# Fitting a nanobody to a YozE SAM-like domain

The surface this nanobody covers is largely helical: charged and aromatic side chains along a helix near the target's N-terminus, flanked by a loop and parts of other helices. The target is a YozE SAM-like domain-containing protein from Alphaproteobacteria, and the sequence may be just one domain of it.

Target: MKKDEAEEAVRFFCTKWAEERGLPHQPDDPSFSDFYSWLQKKSPGHLRFRTTTSVRDDVERWFISEFKQGWRY

Starting nanobody: QVQLQESGGGLVQAGGSLRLSCAGSGRTDGIYRMAWFRQAPGKEREFVSSIRLDDGRTVYRDSVKGRFTIARDNAANAVYLQMNSLKPEDTAVYYCAAKARGVIASYWGQGTQVTVSS

Computed backbone of the complex, before any changes:
Amino acid sequence: MKKDEAEEAVRFFCTKWAEERGLPHQPDDPSFSDFYSWLQKKSPGHLRFRTTTSVRDDVERWFISEFKQGWRY
Amino acid sequence: QVQLQESGGGLVQAGGSLRLSCAGSGRTDGIYRMAWFRQAPGKEREFVSSIRLDDGRTVYRDSVKGRFTIARDNAANAVYLQMNSLKPEDTAVYYCAAKARGVIASYWGQGTQVTVSS
């Protein structure tokens, strides 16, 4: 799939994962390692996209953006 | 709290069209992004399309580009998905999803069944 499709899906899955874990609406230190493992099990097809970096690094950047300070950009 | 309700699903022959609607109720003033996902039996839930409500920017799954159109209602808390040239592979439960600003919250509807027969 294309990277922009994957990004949209991953950002929606971040919040779905947070709800399943019972995290607060603005968690201080959500576990990327736990999210990535959950996503690999729940929806591995959304991790199959071409990128010049790595899939894990791109997903981590999107995760950080959803939960921390990057989302306001 | 936001509640999402999908409608418009049904049985249609291949090549046919359907329009799905997703209406939001409750605290909808913070919603900035809405999307459609779908899930066939035994398969993972997959992204179909999304729309940003502030600027209208859309993203589509490659397999539906040119056939499906996501659009917002002027009321800003509803979207629809126009599905044309339907194929049996499009058969799935379609879920509406929404994201709110400033909090980590996503809302999902209960789904509407779309069945495309050959």

Every structure and outcome here is computed, not measured. Numbering is sequential along each chain and follows no antibody scheme. Each trial makes one change to the best design so far and is compared with it.

## The CDR3 loop and the face of the helix

Q: Binder Gly102, in CDR3, only grazes target Trp71. What comes of changing glycine 102 to alanine?

A: The modelled interface is essentially unchanged, and the starting design stays. Ala102 forms a backbone hydrogen bond to target Gln26, and binder Lys99 gains contact with target Arg11. The methyl group appears to be tolerated without adding much.

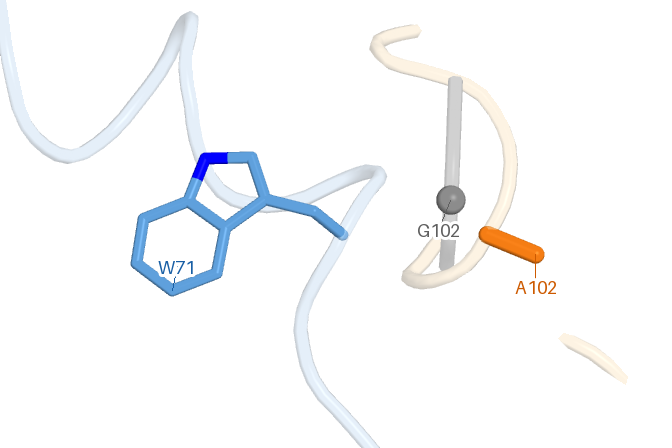
Glycine 102 to alanine near target Trp71, with the old side chain gray, the new one orange and target residues blue, as in all close-ups. In every panel, a dashed line is a polar contact in that particular model; the description keeps to bonds found in a majority of the models.

Q: In CDR1, binder Ala35 rests against target Phe12. How does the design respond to changing alanine 35 to valine?

A: The modelled interface deteriorates sharply, and the change is dropped. No reliable bound arrangement emerges, so there are no new contacts to read. A plausible explanation is that the small alanine leaves room for the aromatic ring, which valine would crowd.

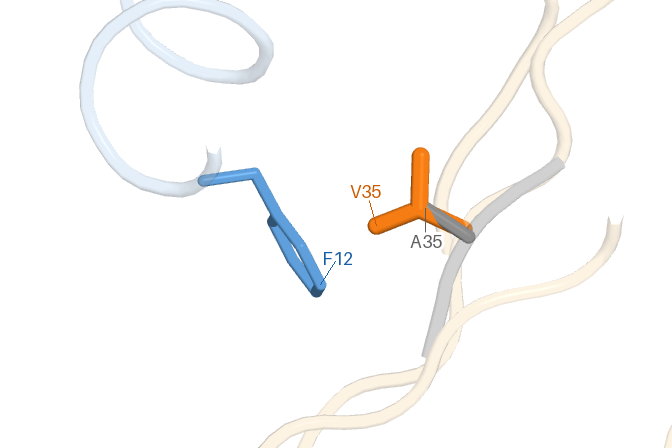
Alanine 35 to valine, with target Phe12.

Q: Binder Ser50, in CDR2, hydrogen-bonds to target Glu8. What follows from changing serine 50 to phenylalanine?

A: This variant is expected to be a much weaker binder and is discarded. It cannot be placed on the target with confidence. Phenylalanine probably both deprives the carboxylate of a partner and takes up too much space.

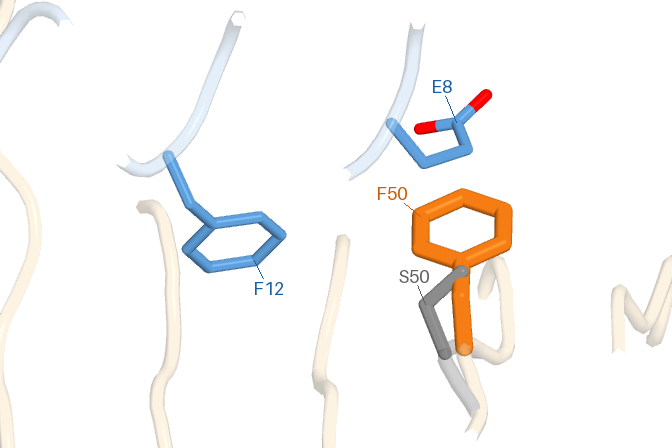
Serine 50 to phenylalanine, with target Glu8 and Phe12.

Q: Binder Ser106, late in CDR3, hydrogen-bonds to target Thr15. What is the effect of changing serine 106 to tyrosine?

A: The modelled interface deteriorates, so serine stays. Tyrosine lies against target Thr15, Ala18 and Glu19, and binder Trp108 now hydrogen-bonds to Thr15. Farther away, however, binder Phe47, Val59 and Asp62 lose contacts with the target's N-terminal end. The large ring may be tilting the nanobody.

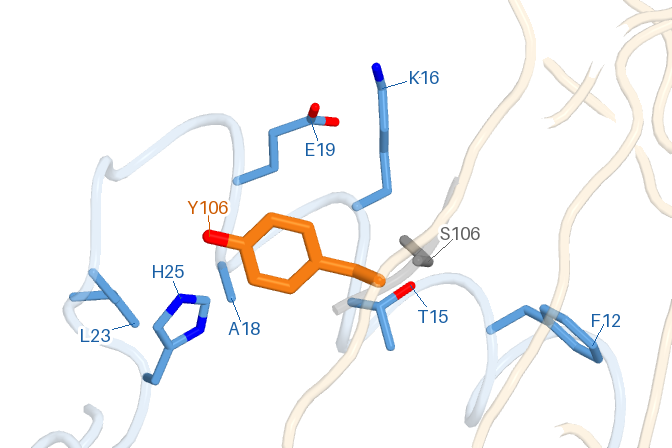
Serine 106 to tyrosine, with target residues including Thr15, Ala18 and Glu19.

Q: Starting again from that serine and its bond to target Thr15, what about changing serine 106 to threonine?

A: The design is expected to be a weaker binder, and the change is not kept. Threonine preserves the hydrogen bond and packs against target Phe12 and Thr15, so the contacts do not explain the loss. Together with tyrosine, it suggests that added bulk is unwelcome here.

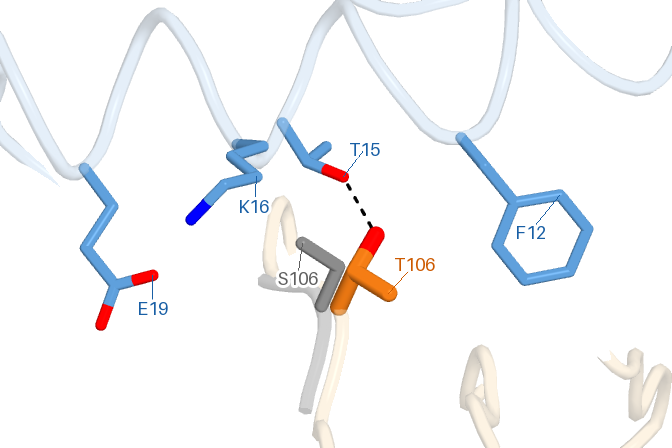
Serine 106 to threonine, with target Phe12, Thr15, Lys16 and Glu19.

Q: Binder Val103, in CDR3, leans on His25 in the target's loop. What happens on changing valine 103 to threonine?

A: The modelled interface improves, and this becomes the best design so far. Thr103 itself hardly touches His25. Instead, binder Ile104 gains contact with target Ala18, binder Ala105 meets His25, and binder Glu44 hydrogen-bonds to target His46, while binder Ser106 loses its bond to Thr15. Threonine resembles valine in shape but is polar, which may suit a partly exposed position and let the loop settle.

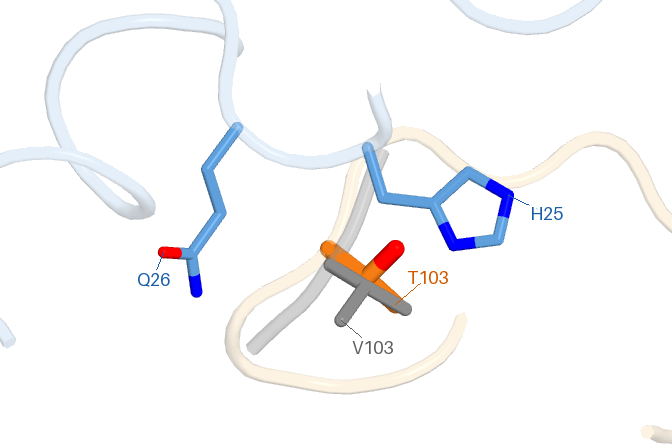
Valine 103 to threonine, with target His25 and Gln26.

## The charges around target Phe12

Q: Binder Arg33, in CDR1, forms a salt bridge with target Glu8 and packs against Phe12, but lies near the like charge of target Arg11. How does changing arginine 33 to glutamine turn out?

A: A weaker binder is expected, so arginine remains. Glutamine still touches Phe12 and hydrogen-bonds to Glu8, while binder Ala105 and Ser106 lose packing against the target. The salt bridge seems to be worth more than relief from the nearby positive charge.

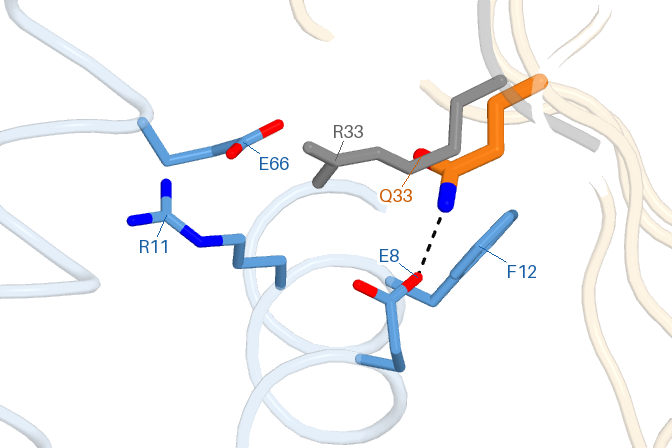
Arginine 33 to glutamine, with target Glu8, Arg11, Phe12 and Glu66.

Q: Binder Lys99, in CDR3, lies along target Arg11 and Phe12 and forms a salt bridge with Glu66. What does changing lysine 99 to methionine do?

A: The modelled interface holds about level, and lysine is retained. Methionine packs against target Arg11, Phe12, Thr15 and Glu66, and binder Arg33 takes over the salt bridge to Glu66. With that substitute available, the charge at position 99 appears dispensable.

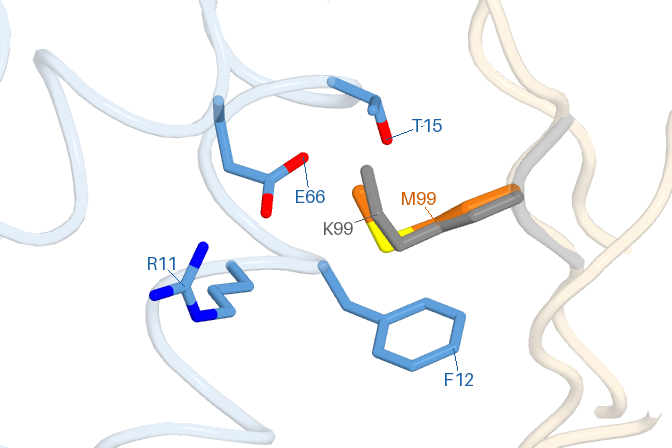
Lysine 99 to methionine, with target Arg11, Phe12, Thr15 and Glu66.

## The target's loop and the neighbouring CDR1

Q: Binder Thr103 makes only glancing contact with target His25. What results from changing threonine 103 to leucine?

A: The modelled interface deteriorates, and threonine stays. Leucine is no more engaged with His25. Binder Ser106 regains its bond to target Thr15, but binder Gly102 and Ile104 lose their backbone hydrogen bonds to target Gln26 and His25, and binder Ala105 leaves His25. Since threonine fares better than both valine and leucine, a small polar residue probably helps seat this loop.

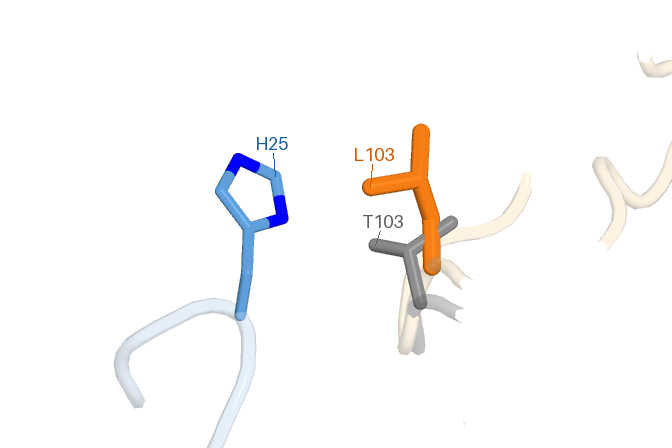
Threonine 103 to leucine, with target His25.

Q: Binder Met34, in CDR1, scarcely reaches target Phe12. How does the design fare on changing methionine 34 to histidine?

A: It is expected to be a far weaker binder, and the change is abandoned. Histidine is just as remote from Phe12. CDR3 gains hydrogen bonds to target His25 and Thr15 but loses one to Gln26, along with packing on His25 and Glu19. This position usually points into a nanobody's core, so a polar ring may disturb the support for the loops.

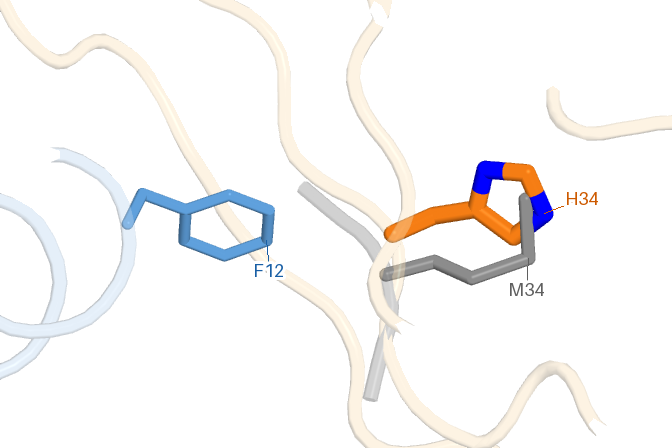
Methionine 34 to histidine, with target Phe12.

Q: In the best design so far, binder Gly102 hydrogen-bonds through its backbone to target Gln26. What about changing glycine 102 to asparagine?

A: The modelled interface neither improves nor deteriorates appreciably, and glycine stays. Asparagine keeps the same backbone bond. As with alanine, the side chain seems to matter little.

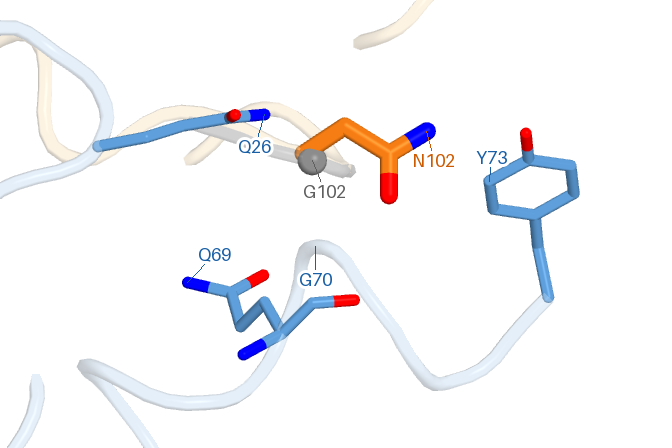
Glycine 102 to asparagine, with target Gln26, Gln69, Gly70 and Tyr73.

Q: Binder Ile104, in CDR3, nestles among target Cys14, Thr15, Ala18, His25, Pro27 and Phe67, and its backbone bonds to that of His25. What follows from changing isoleucine 104 to leucine?

A: The result is expected to be a weaker binder and is set aside. Leucine retains packing with His25, Pro27 and Phe67 but loses the other three residues and the backbone bond. Neighbouring binder residues also lose contacts, despite gains at target Trp71 and Thr15. The two side chains are isomers, so this pocket apparently selects for shape as well as hydrophobicity.

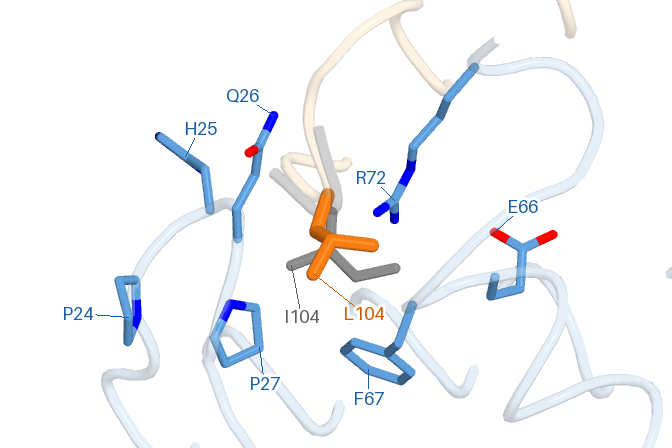
Isoleucine 104 to leucine, with target residues including His25, Pro27 and Phe67.

Q: Binder Tyr32, in CDR1, lightly brushes target Glu66 and Gln69. What comes of changing tyrosine 32 to glutamine?

A: The modelled interface deteriorates, and tyrosine is kept. Glutamine hydrogen-bonds to the backbone of target Arg72, binder Arg33 meets target Tyr73, and binder Arg45 bonds to target Ser43. These gains leave the outcome unexplained, though the aromatic ring may help organize CDR1.

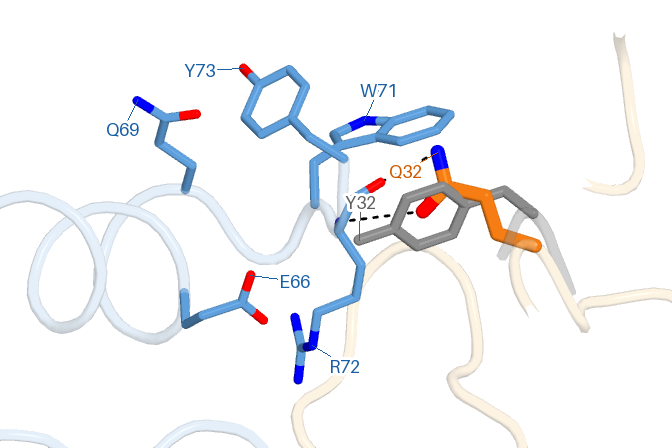
Tyrosine 32 to glutamine, with target residues including Glu66, Gln69 and Arg72.

## CDR3 against the helices

Q: Binder Ser106 now touches target Thr15 and Glu19 and hydrogen-bonds to the latter. What is the effect of changing serine 106 to glycine?

A: The design is expected to bind about as well as before, and serine remains. Glycine barely reaches Thr15, but binder Lys99 and Trp108 pick up contacts there, and binder Thr103 packs against target His25. Given the tyrosine and threonine results, small size seems to count for more here than the hydroxyl.

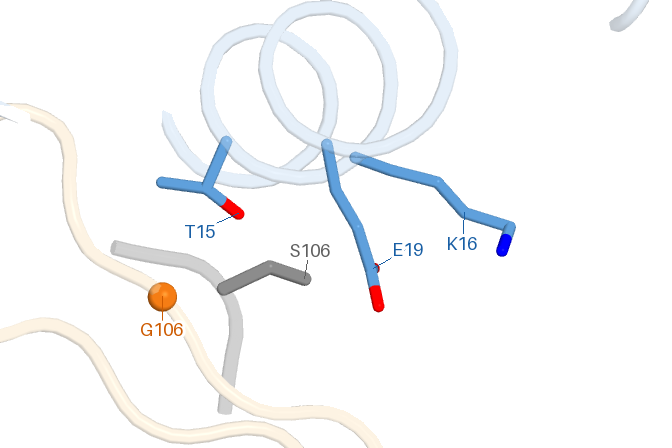
Serine 106 to glycine, with target Thr15, Lys16 and Glu19.

Q: Binder Lys99 still packs against target Arg11 and Phe12 and pairs with Glu66. What happens on changing lysine 99 to isoleucine?

A: A stronger binder is expected, and this becomes the best design so far. Isoleucine keeps the packing on Arg11 and Phe12, while Glu66 gains a salt bridge from binder Arg33 and a hydrogen bond from binder Tyr32. The binder gives up hydrogen bonds to target His46 and Glu19 and a contact with Ala9. Methionine also removes the charge and allows the Arg33 bridge without a clear benefit, so the advantage may lie in isoleucine's compact, branched shape.

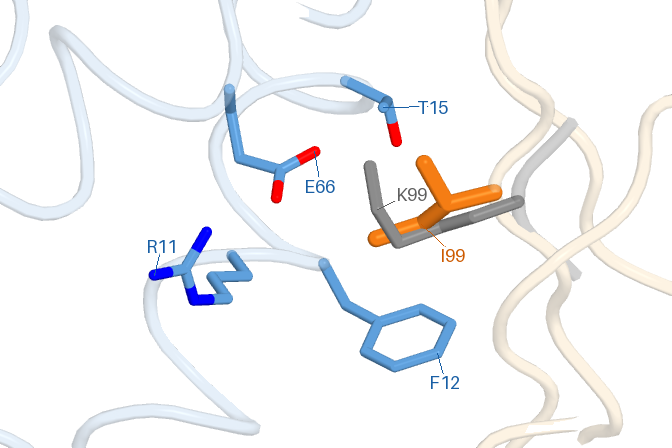
Lysine 99 to isoleucine, with target Arg11, Phe12, Thr15 and Glu66.

Q: At the base of CDR3, binder Ala97 sits against target Phe12. How does changing alanine 97 to valine turn out?

A: The modelled interface deteriorates markedly, so alanine stays. Valine still touches Phe12, but binder Trp108 loses its packing against both Phe12 and target Lys16, and binder Ser106 leaves target Glu19. New contacts with target Ala9, Thr15 and His25 do not compensate. As at position 35, the extra bulk probably intrudes on the space for the phenylalanine ring.

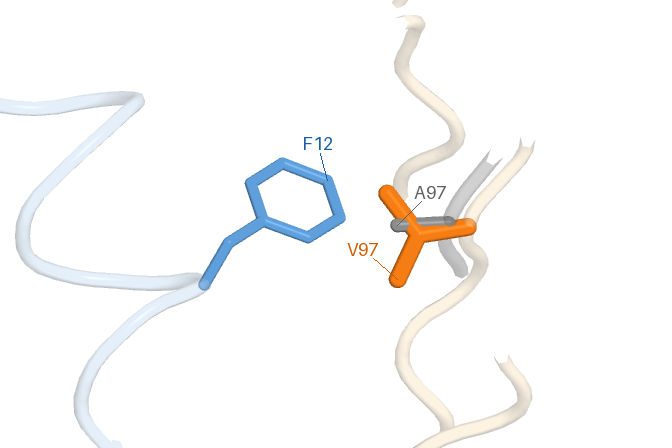
Alanine 97 to valine, with target Phe12.

Q: Next door, binder Ala98 has only marginal contact with target Phe12. What does changing alanine 98 to isoleucine do?

A: This design is expected to be a weaker binder and is not carried forward. Isoleucine gains no real hold on Phe12. Binder Phe47 recovers target Ala9, but binder Arg33 loses its salt bridge to target Glu66 and binder Ile104 loses target Thr15. The larger side chain may act indirectly, by displacing the loops.

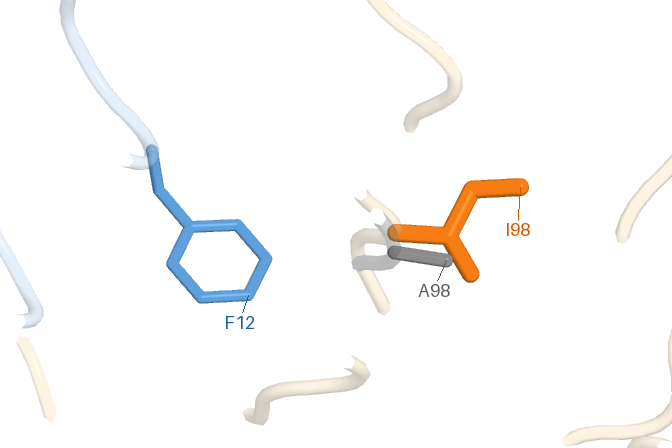
Alanine 98 to isoleucine, with target Phe12.

Q: Binder Ile104 packs against target Thr15, Ala18, His25, Pro27 and Phe67, with a backbone bond to His25. What results from changing isoleucine 104 to arginine?

A: The modelled interface deteriorates severely, and isoleucine is retained. Arginine keeps the backbone bond, touches target His25, Glu66 and Phe67, and hydrogen-bonds to the Glu66 backbone. However, it gives up Thr15, Ala18 and Pro27, and binder Ala105 loses His25. A long, charged side chain seems an even poorer match than leucine for this largely nonpolar pocket.

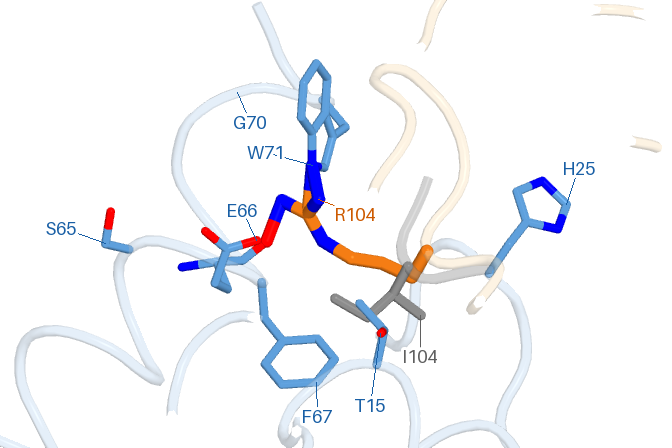
Isoleucine 104 to arginine, with target residues including Thr15, His25, Glu66 and Phe67.

## The whole interface

The best design overall carries two changes, valine 103 to threonine and lysine 99 to isoleucine. It is expected to be a much stronger binder than the starting nanobody, and its interface is modelled with confidence.

Final nanobody: QVQLQESGGGLVQAGGSLRLSCAGSGRTDGIYRMAWFRQAPGKEREFVSSIRLDDGRTVYRDSVKGRFTIARDNAANAVYLQMNSLKPEDTAVYYCAAIARGTIASYWGQGTQVTVSS

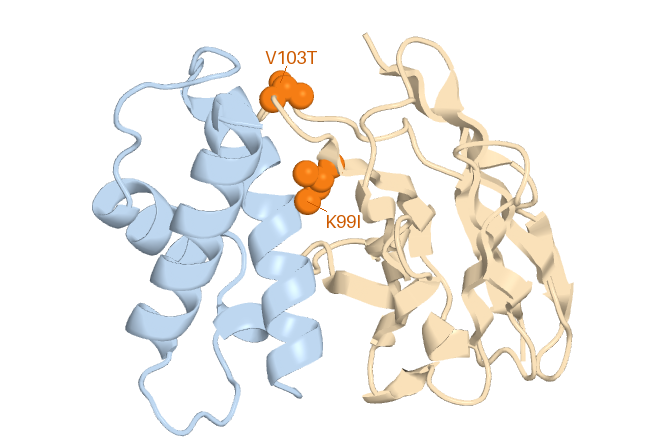
The final complex, with the target pale blue, the binder pale orange and the side chains that differ from the start as orange spheres.

The predictions favor a close fit around target Phe12, with small alanines at binder positions 35 and 97, a branched hydrophobic residue at 99, and the framework aromatics Phe37 and Trp108 alongside. The target's acidic residues are best served by binder Arg33, which pairs with Glu8 and Glu66, supported by Ser50 and Tyr32. Binder Glu44, Phe47, Val59 and Asp62 extend the interface across the framework side, although their roles are untested.

At the target's His25 loop, the models favor isoleucine in the pocket at binder position 104, a small polar threonine at 103, and backbone hydrogen bonds to target His25 and Gln26. Binder position 102 accepts glycine, alanine or asparagine, while 106 does best with serine or glycine. The predictions argue against added bulk at binder positions 35, 50, 97, 98 and 106, against removing the charge at 33, against a polar ring in place of Met34, and against leucine or arginine at 104.